# A nanobody at the surface of a helix-turn-helix protein

A tyrosine projects from a helix of our target, a bacterial helix-turn-helix domain-containing protein. Around its aromatic ring lies a mixed surface of hydrophobic and charged side chains, spread over the helix, a short loop and the strands beyond. The binder facing this site is a 123-residue nanobody.

Target sequence: MEPITMRVPEACRYVGISRSTLYVLIADGEIEIVKLGSSTLVLTDSLRKLIDRRREPTSDHAAKRDASVN

Starting nanobody: EVQLLESGGGEVQPGGSLRLSCAASGFTFSSYIMSWYRQAPGKQREWVSTIWTDSDAVYAESVKGRFTISRDNAKNTLYLQMSSLRAEDTAVYYCARGAEQPYENPRDGRHVWGQGTLVTVKP

This is the structural model for those sequences.
Amino acid sequence: MEPITMRVPEACRYVGISRSTLYVLIADGEIEIVKLGSSTLVLTDSLRKLIDRRREPTSDHAAKRDASVN
Amino acid sequence: EVQLLESGGGEVQPGGSLRLSCAASGFTFSSYIMSWYRQAPGKQREWVSTIWTDSDAVYAESVKGRFTISRDNAKNTLYLQMSSLRAEDTAVYYCARGAEQPYENPRDGRHVWGQGTLVTVKP
Repeated sequence: MEPITMRVPEACRYVGISRSTLYVLIADGEIEIVKLGSSTLVLTDSLRKLIDRRREPTSDHAAKRDASVN
Repeated sequence: EVQLLESGGGEVQPGGSLRLSCAASGFTFSSYIMSWYRQAPGKQREWVSTIWTDSDAVYAESVKGRFTISRDNAKNTLYLQMSSLRAEDTAVYYCARGAEQPYENPRDGRHVWGQGTLVTVKP
């Protein structure tokens, strides 16, 4: 069974996104975290839900790929 | 009506300091994650820092150790203290409201943005 939470570096590797992208998504409420003492733990289920919402176009960095001009 | 008003931008020499402020109104400031972003000419908007409702904070690697985000919930104000400024810090800086905490509201991904304040670091 997968862990309920994971640390930030693990979460980035799990989803395949940068640390900056992870924090943007956390601030937007798309990725949920729990503060445990001084630790930031990313809920595994929120990472899975994020990917499920974007399943048909597989996109690790949707903002970068959305720029059709560049 | 939700409003975010940035101030404190200006021109500064390399190595100098500035403090940006963001006055918030129209929502319960103390319940929201807050962030700073910046956009340099010709570049995409870049995440700078995020602060939680308990004042815990995280920073982009490019600014860690030089910038300090803080909040004053009694004054509904977000701050960014910038030190050791470099030419690459030149940008329009934006205050942004993120998600409400606890995460009881839908995760809609929508930020509310200020109008921005220009920071110019002279070469």

All structures and outcomes here are computed rather than measured, so real binding may differ. Residues are numbered sequentially along each chain, with no antibody numbering scheme.

At the start, the binder's Trp47, Trp52 and Val58 gather around that tyrosine, target Tyr23. Binder Asp56 forms a salt bridge with target Lys35, while the CDR3 loop meets target Ala27, Asp28 and Glu32. Each variant is made from, and compared with, the best design so far, called the working design.

## The end of the helix and its surroundings

Does Ala99Leu leave the nanobody binding better or worse than the working design? Prediction: worse. In CDR3, Ala99 makes a backbone-to-backbone hydrogen bond with target Ala27. Leucine has the same backbone groups, but the variant cannot be placed reliably on the target, so the contacts offer no explanation. Alanine stays.

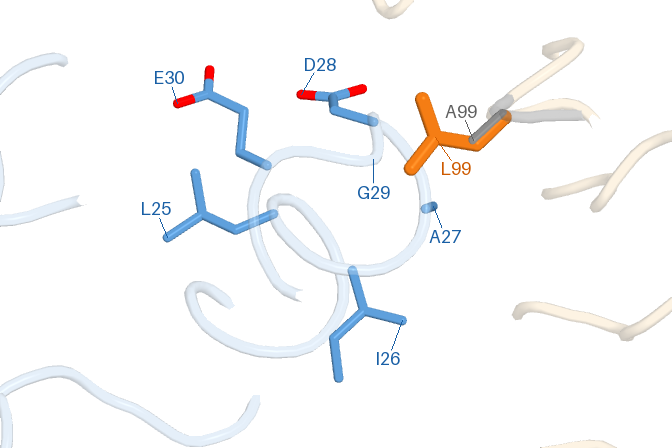
Ala99Leu laid onto the earlier pose, with the old side chain gray, the new one orange and target residues, including Ala27 and Asp28, blue. Only one of the repeated predictions is pictured each time, with dashes for its possible hydrogen bonds; a bond that most other predictions lack is treated as absent in the text.

Does Glu104Tyr improve complementarity at the interface? Prediction: no, binding is about the same. This CDR3 glutamate has no stable contact, whereas tyrosine rests against target Glu32. Trading an acid for a neutral ring near another acid looks reasonable, but the added contact brings no clear gain and the mutation is dropped.

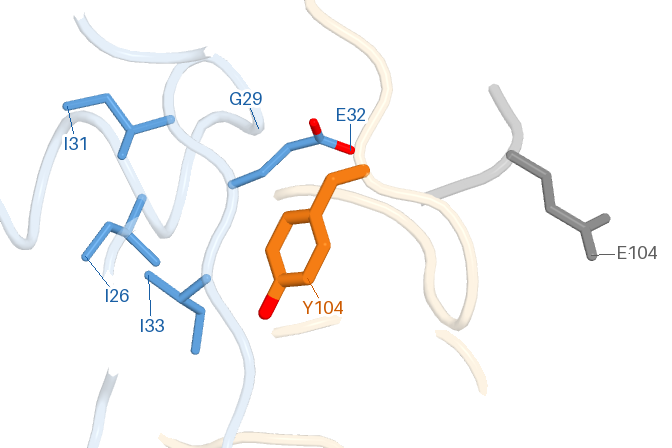
Glu104Tyr near target Ile31 and Glu32, with the old binder laid onto the new pose.

Can the Gly109Asn variant out-bind the working design? Prediction: no, it ties. Gly109 in CDR3 only grazes target Asp28 and Glu30. Asparagine brings an amide capable of hydrogen bonding, yet finds no lasting partner on the target. Little is lost or gained, and glycine remains.

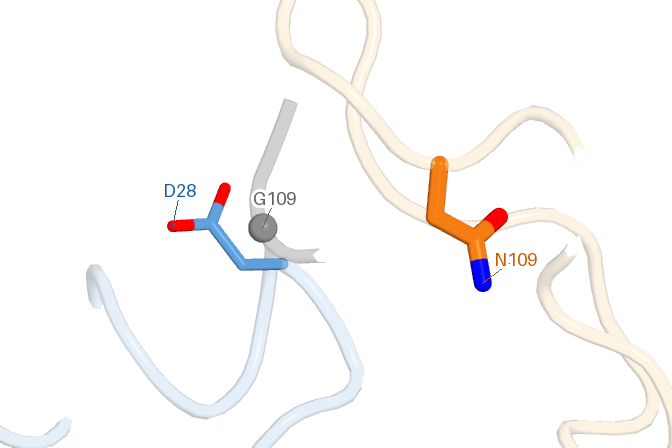
Gly109Asn near target Asp28, with the old binder laid onto the new pose.

Would ordering Val58Met + Ala99Ser give us a better binder? Prediction: no, a worse one. Val58 in CDR2 sits against target Tyr23, and Ala99 bonds to the backbone of target Ala27. With a longer side chain at one site and a more polar one at the other, no dependable pose emerges. Neither mutation can be blamed alone, and both are dropped.

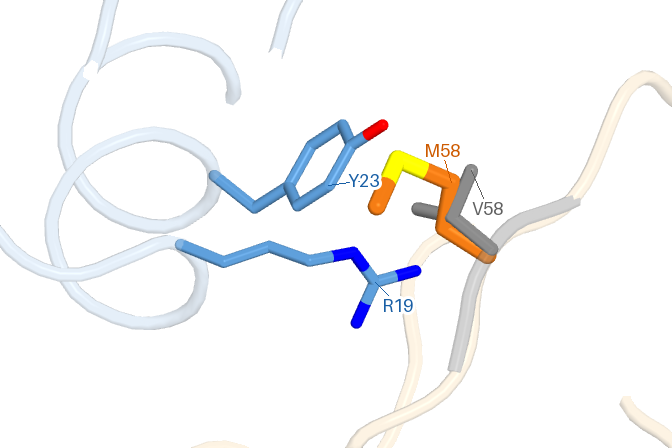
Val58Met laid onto the earlier pose, near target Arg19 and Tyr23.

## CDR3 and the target's charged residues

Does Asp108Arg sacrifice binding strength? Prediction: no, strength improves. Asp108 in CDR3 has no settled partner, and the arginine ends up near target Arg53, a like charge that cannot account for the gain. A more positive loop may suit the acidic stretch of target Asp28, Glu30 and Glu32, though no direct contact shows this. Arg108 joins the working design.

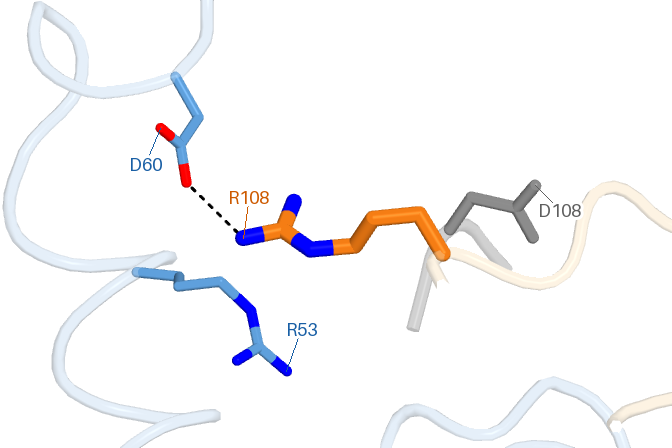
Asp108Arg with target Arg53 and Asp60.

With Arg108 in place, might Gly109Asn be expected to bind more poorly? Prediction: yes, poorer binding is expected. Glycine now brushes target Asp28, and asparagine brushes both Asp28 and Glu30, contacts too faint to explain the decline. The same mutation ties beside Asp108, which suggests that its effect depends on its neighbour. It is not kept.

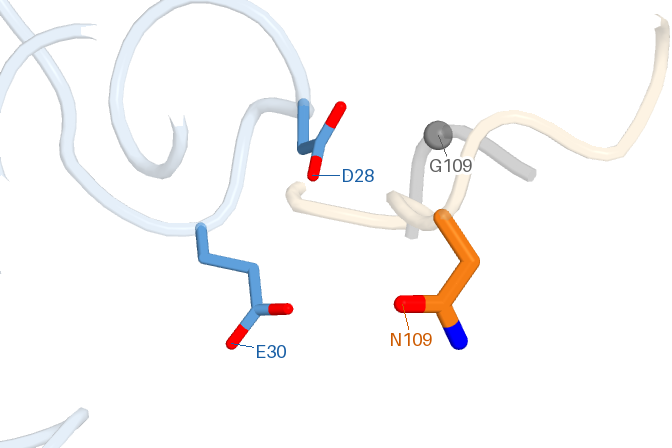
Gly109Asn near target Asp28 and Glu30, with the old binder laid onto the new pose.

Is binding better or worse with Gly109Tyr? Prediction: worse. Glycine's glancing contact with target Asp28 gives way to a complex with no trustworthy arrangement. Glycine allows backbone shapes that other residues resist, and the loop carrying Arg108 may need that freedom. Gly109 stays.

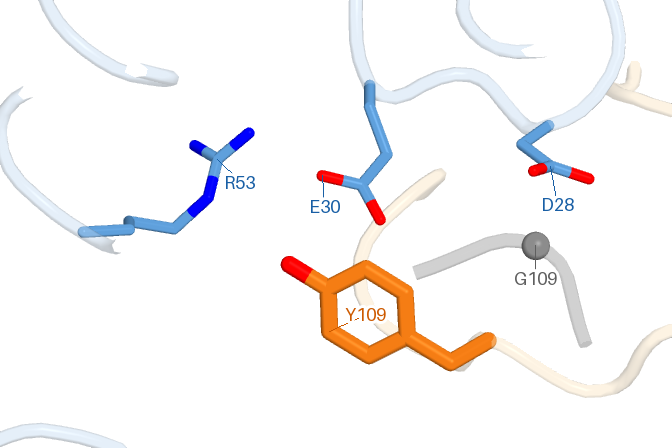
Gly109Tyr laid onto the earlier pose, near target Asp28, Glu30 and Arg53.

Does His111Arg make the two surfaces a better match? Prediction: yes, binding improves. His111 in CDR3 lies against target Asp28 and hydrogen bonds to it, while arginine forms a salt bridge with the same residue. Histidine is mostly uncharged at neutral pH, so a dependable positive charge probably suits this carboxylate better. Arg111 is carried forward.

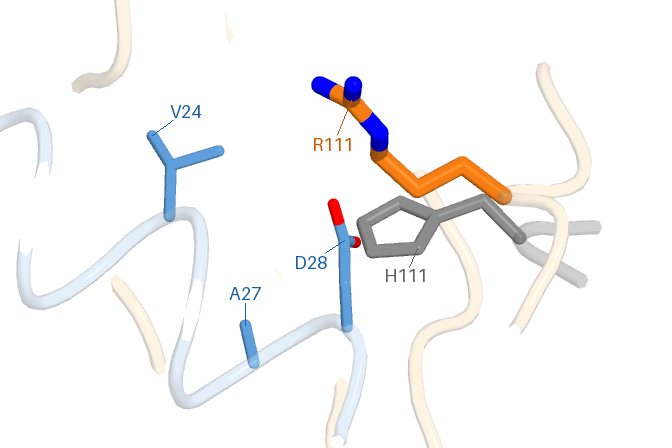
His111Arg with target Val24, Ala27 and Asp28.

Can Asp56Glu + Asn105Val bind more tightly than the working design? Prediction: no, it falls short. In CDR2, Asp56 has a salt bridge with target Lys35, which the longer glutamate scarcely contacts despite its identical charge. In CDR3, Asn105 has no regular partner and valine just skims target Glu32. The lost bridge is a plausible cause, but the mutations are not tested separately. Both are dropped.

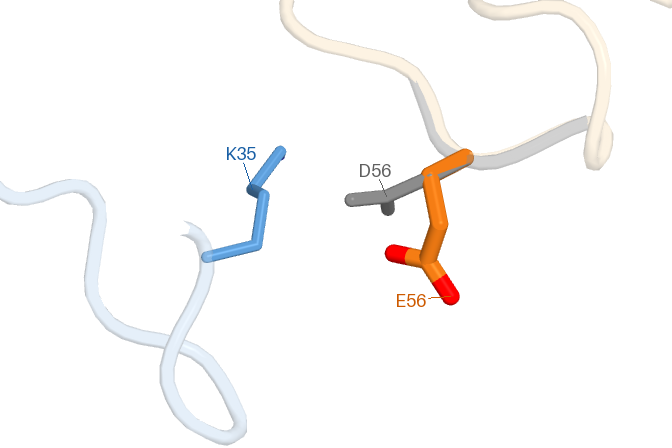
Asp56Glu beside target Lys35, with the old binder laid onto the new pose.

Would Arg111Phe be a better binder to order? Prediction: no, a far worse one. Phenylalanine still reaches target Asp28, but sets a nonpolar ring where arginine has a salt bridge. Covering a carboxylate without offering it a polar partner is likely to be costly. The working design keeps Arg111.

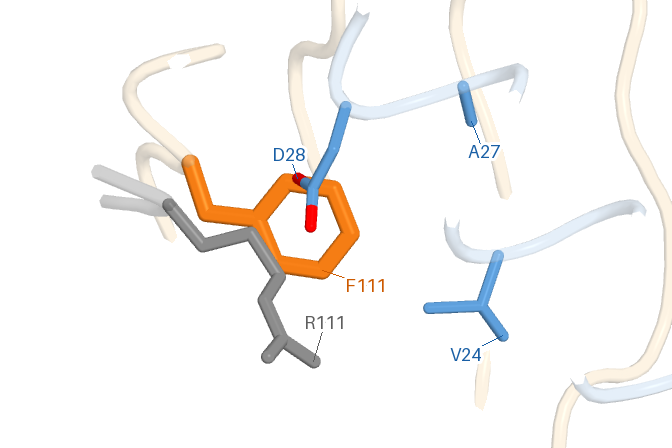
Arg111Phe with target Val24, Ala27 and Asp28.

## Around the target's Tyr23, Ile26 and Ala27

Does Ala99Tyr give up binding strength? Prediction: no, strength is roughly preserved. Tyrosine keeps the backbone hydrogen bond to target Ala27 and exchanges alanine's packing against target Asp28 for contact with Ile26, Ala27 and Gly29. Meanwhile, binder Trp52 loses touch with target Ile26, so gains and losses may cancel. A large residue can fit here in this design, but without an advantage it is not adopted.

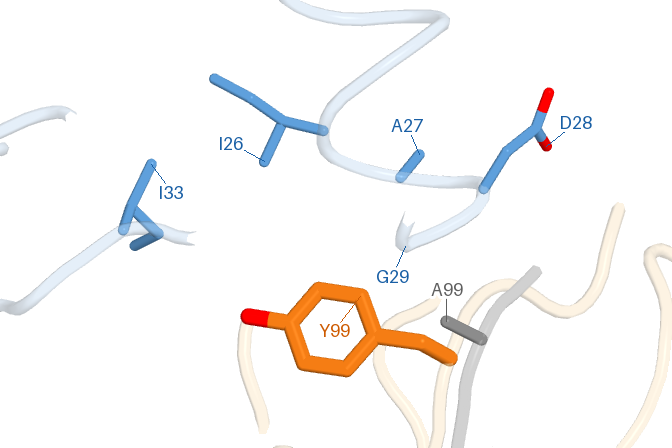
Ala99Tyr with target Ile26, Ala27, Asp28 and Gly29.

Might Trp52Met + Val58Phe be expected to weaken binding? Prediction: no, it should bind better. Both positions are in CDR2. Methionine retains tryptophan's contacts with target Ile26 and Ile33 but gives up Tyr23. Phenylalanine keeps valine's contact with target Tyr23 and extends to Ile33 and Thr40 on the target's strands. Redistributing the bulk may fill this largely hydrophobic patch more snugly. The pair enters the working design together.

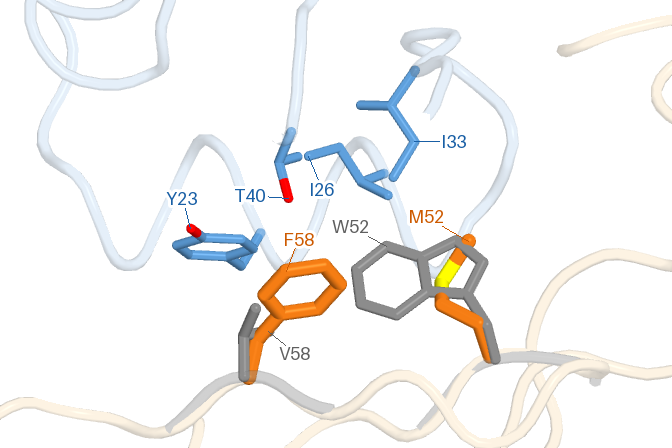
Trp52Met + Val58Phe with target Tyr23, Ile26, Ile33 and Thr40, the old binder laid onto the new pose.

Does the reversal Phe58Val leave binding better or worse? Prediction: worse. Valine still touches target Tyr23 but no longer reaches the target's Ile33 or Thr40. Because Met52 is unchanged, this comparison isolates a benefit from Phe58, probably its ability to span helix and strands. It does not tell us whether Met52 helps too. Phe58 stays.

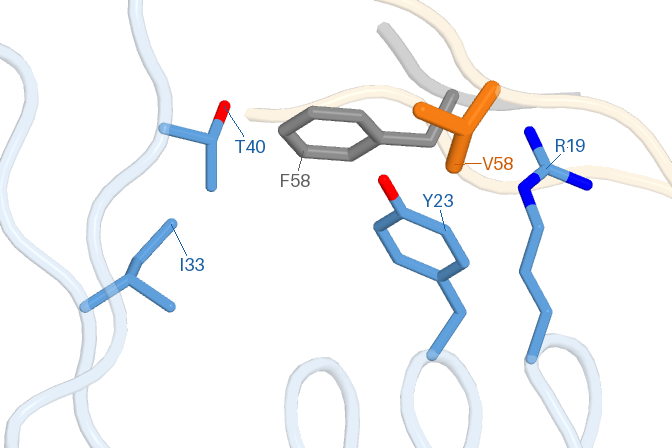
Phe58Val with target Tyr23, Ile33 and Thr40.

Does Arg110Asn improve the fit to the target? Prediction: no, binding is essentially unchanged. Neither residue holds a steady contact from this CDR3 position. Losing a positive charge here has no clear cost, so the loop's net charge alone seems a poor guide. Arg110 is retained.

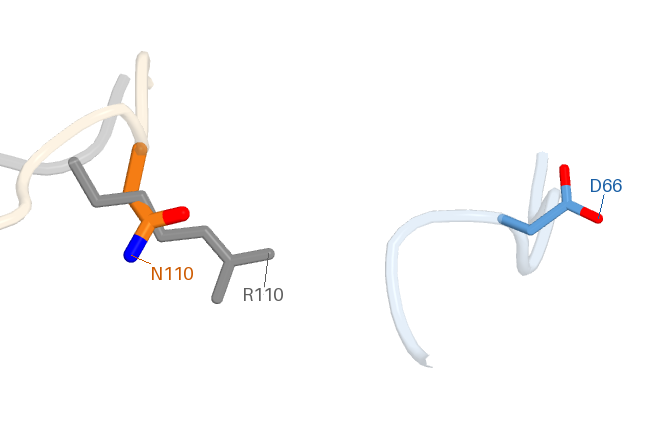
Arg110Asn with target Asp66.

Can Ala99Tyr out-bind a working design that now carries Met52 and Phe58? Prediction: no, it falls far short. Alanine bonds to the backbone of target Ala27 and nestles against Asp28, whereas the tyrosine variant has no convincing pose. Since the same mutation is tolerated with Trp52 and Val58, the new CDR2 packing may leave less room to adjust, though no contacts are available to confirm it. Ala99 stays.

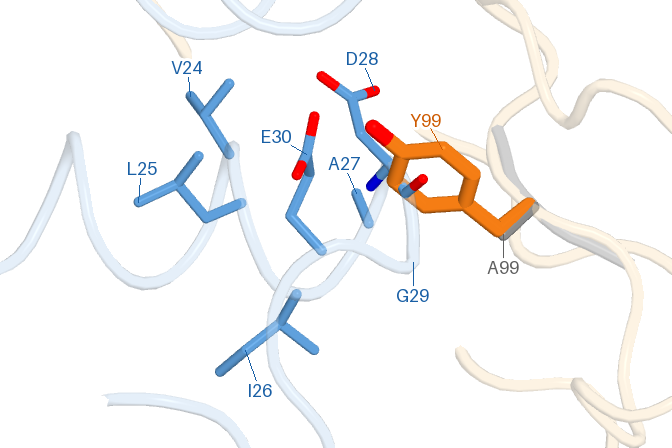
Ala99Tyr laid onto the earlier pose, near target Ile26, Ala27, Asp28 and Gly29.

Would ordering Phe58Met get us a better binder than we have now? Prediction: no, a much worse one. Like valine, methionine keeps target Tyr23 and loses the target's Ile33 and Thr40. Hydrophobicity alone appears insufficient, and a broad, rigid ring probably covers this surface better than a flexible chain. The contacts do not say why methionine costs more than valine. Phe58 remains.

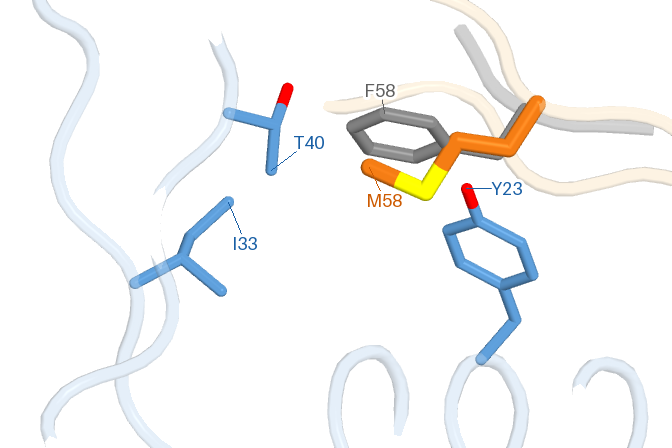
Phe58Met with target Tyr23, Ile33 and Thr40.

## From Ala27 to Glu32 on the target

Does Ile33Leu + Tyr103Gly cost binding strength? Prediction: yes, strength is lost. The binder's own Ile33, in CDR1, touches target Ala27, as does leucine. Tyr103 in CDR3 lies against target Gly29 and Glu32 and hydrogen bonds to the backbone of Ile31, all of which glycine gives up.

Elsewhere, binder Met52 loses target Ile26, while binder Thr50, Glu61 and Arg111 gain packing against target Ala27, Arg19 and Asp28, respectively. Removing the tyrosine is a plausible cause, but its effect cannot be separated from the leucine's. Neither mutation is kept.

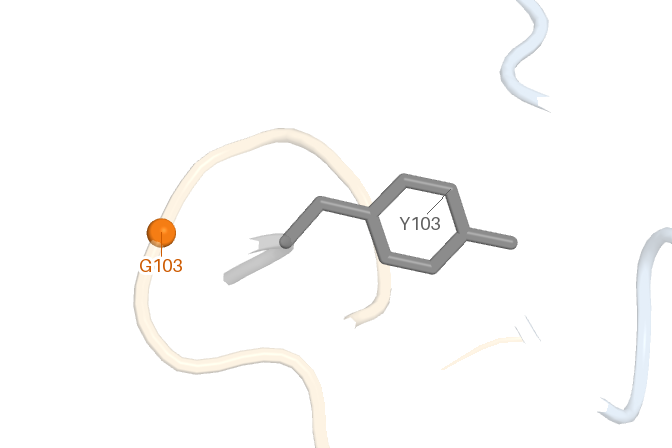
Tyr103Gly, with the old binder laid onto the new pose and no target residue close enough to draw.

Should we expect Arg111Asp to bind more poorly? Prediction: yes, binding should weaken. Reversing the charge removes the salt bridge to target Asp28, and aspartate finds no replacement partner. Its binder neighbours step in: Gly109 makes a backbone-to-backbone hydrogen bond with target Asp28, and Arg110 forms a salt bridge to that residue while resting on target Val24. This may soften the loss, but Arg111 stays.

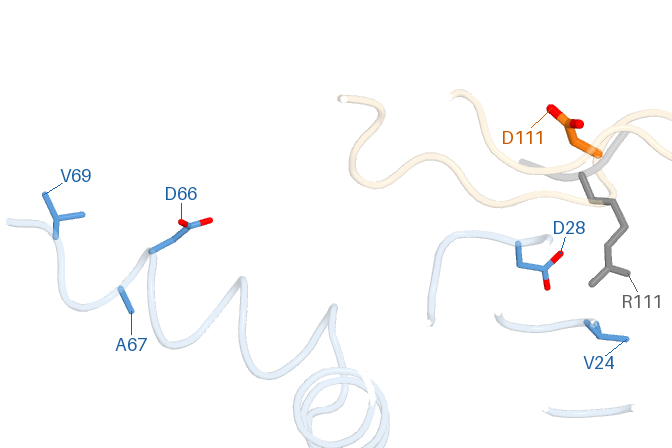
Arg111Asp with target residues including Val24, Asp28 and Val69.

Does Arg111Ser bind better or worse than the working design? Prediction: worse. Small, neutral serine loses the salt bridge to target Asp28 and makes no persistent contact. It introduces neither a bulky ring nor a repelling charge, which supports the inference that the bridge itself matters. Arginine is retained.

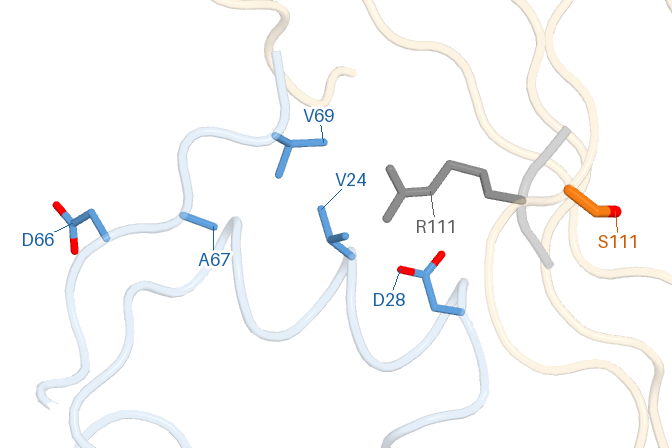
Arg111Ser with target residues including Val24, Asp28 and Val69.

## The interface as a whole

The best design of the series carries Trp52Met + Val58Phe + Asp108Arg + His111Arg. It is predicted to bind far better than the starting nanobody, with moderate confidence in the modelled interface.

Final sequence: EVQLLESGGGEVQPGGSLRLSCAASGFTFSSYIMSWYRQAPGKQREWVSTIMTDSDAFYAESVKGRFTISRDNAKNTLYLQMSSLRAEDTAVYYCARGAEQPYENPRRGRRVWGQGTLVTVKP

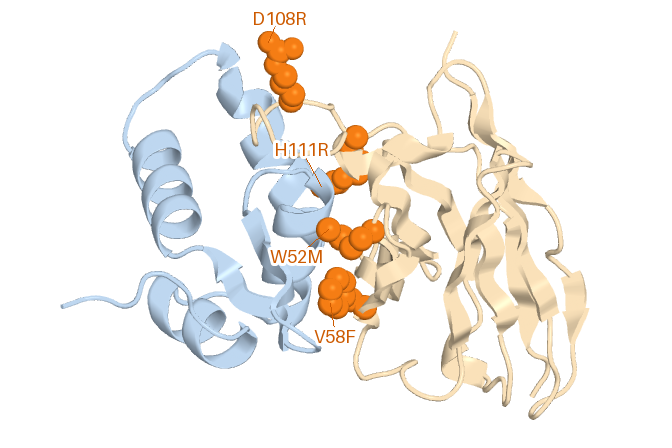
The final complex, with the target pale blue, the binder pale orange and side chains that differ from the start shown as orange spheres.

What does this target want from a binder? The predictions most clearly favor an aromatic ring at binder position 58, where phenylalanine spans target Tyr23, Ile33 and Thr40, and a long, positive side chain at 111, where arginine pairs with target Asp28. Met52 supplies hydrophobic packing alongside Phe58, although its separate value is unknown. Arginine is also favored over aspartate at 108, for reasons the contacts leave open.

Around these positions, the modelled interface relies on the binder's framework aromatics Tyr37 and Trp47 against the target helix, neither of which is varied here. The predictions also lean toward keeping binder Asp56 opposite target Lys35 and binder Tyr103 against target Gly29 to Glu32, though that evidence comes only from paired mutations.

The choices they disfavor are valine or methionine at binder position 58 and a nonpolar, acidic or short polar residue at 111. In the final design's setting, they favor leaving Ala99 and Gly109 small, since a larger side chain tolerated at either position can become a liability once other parts of the binder change.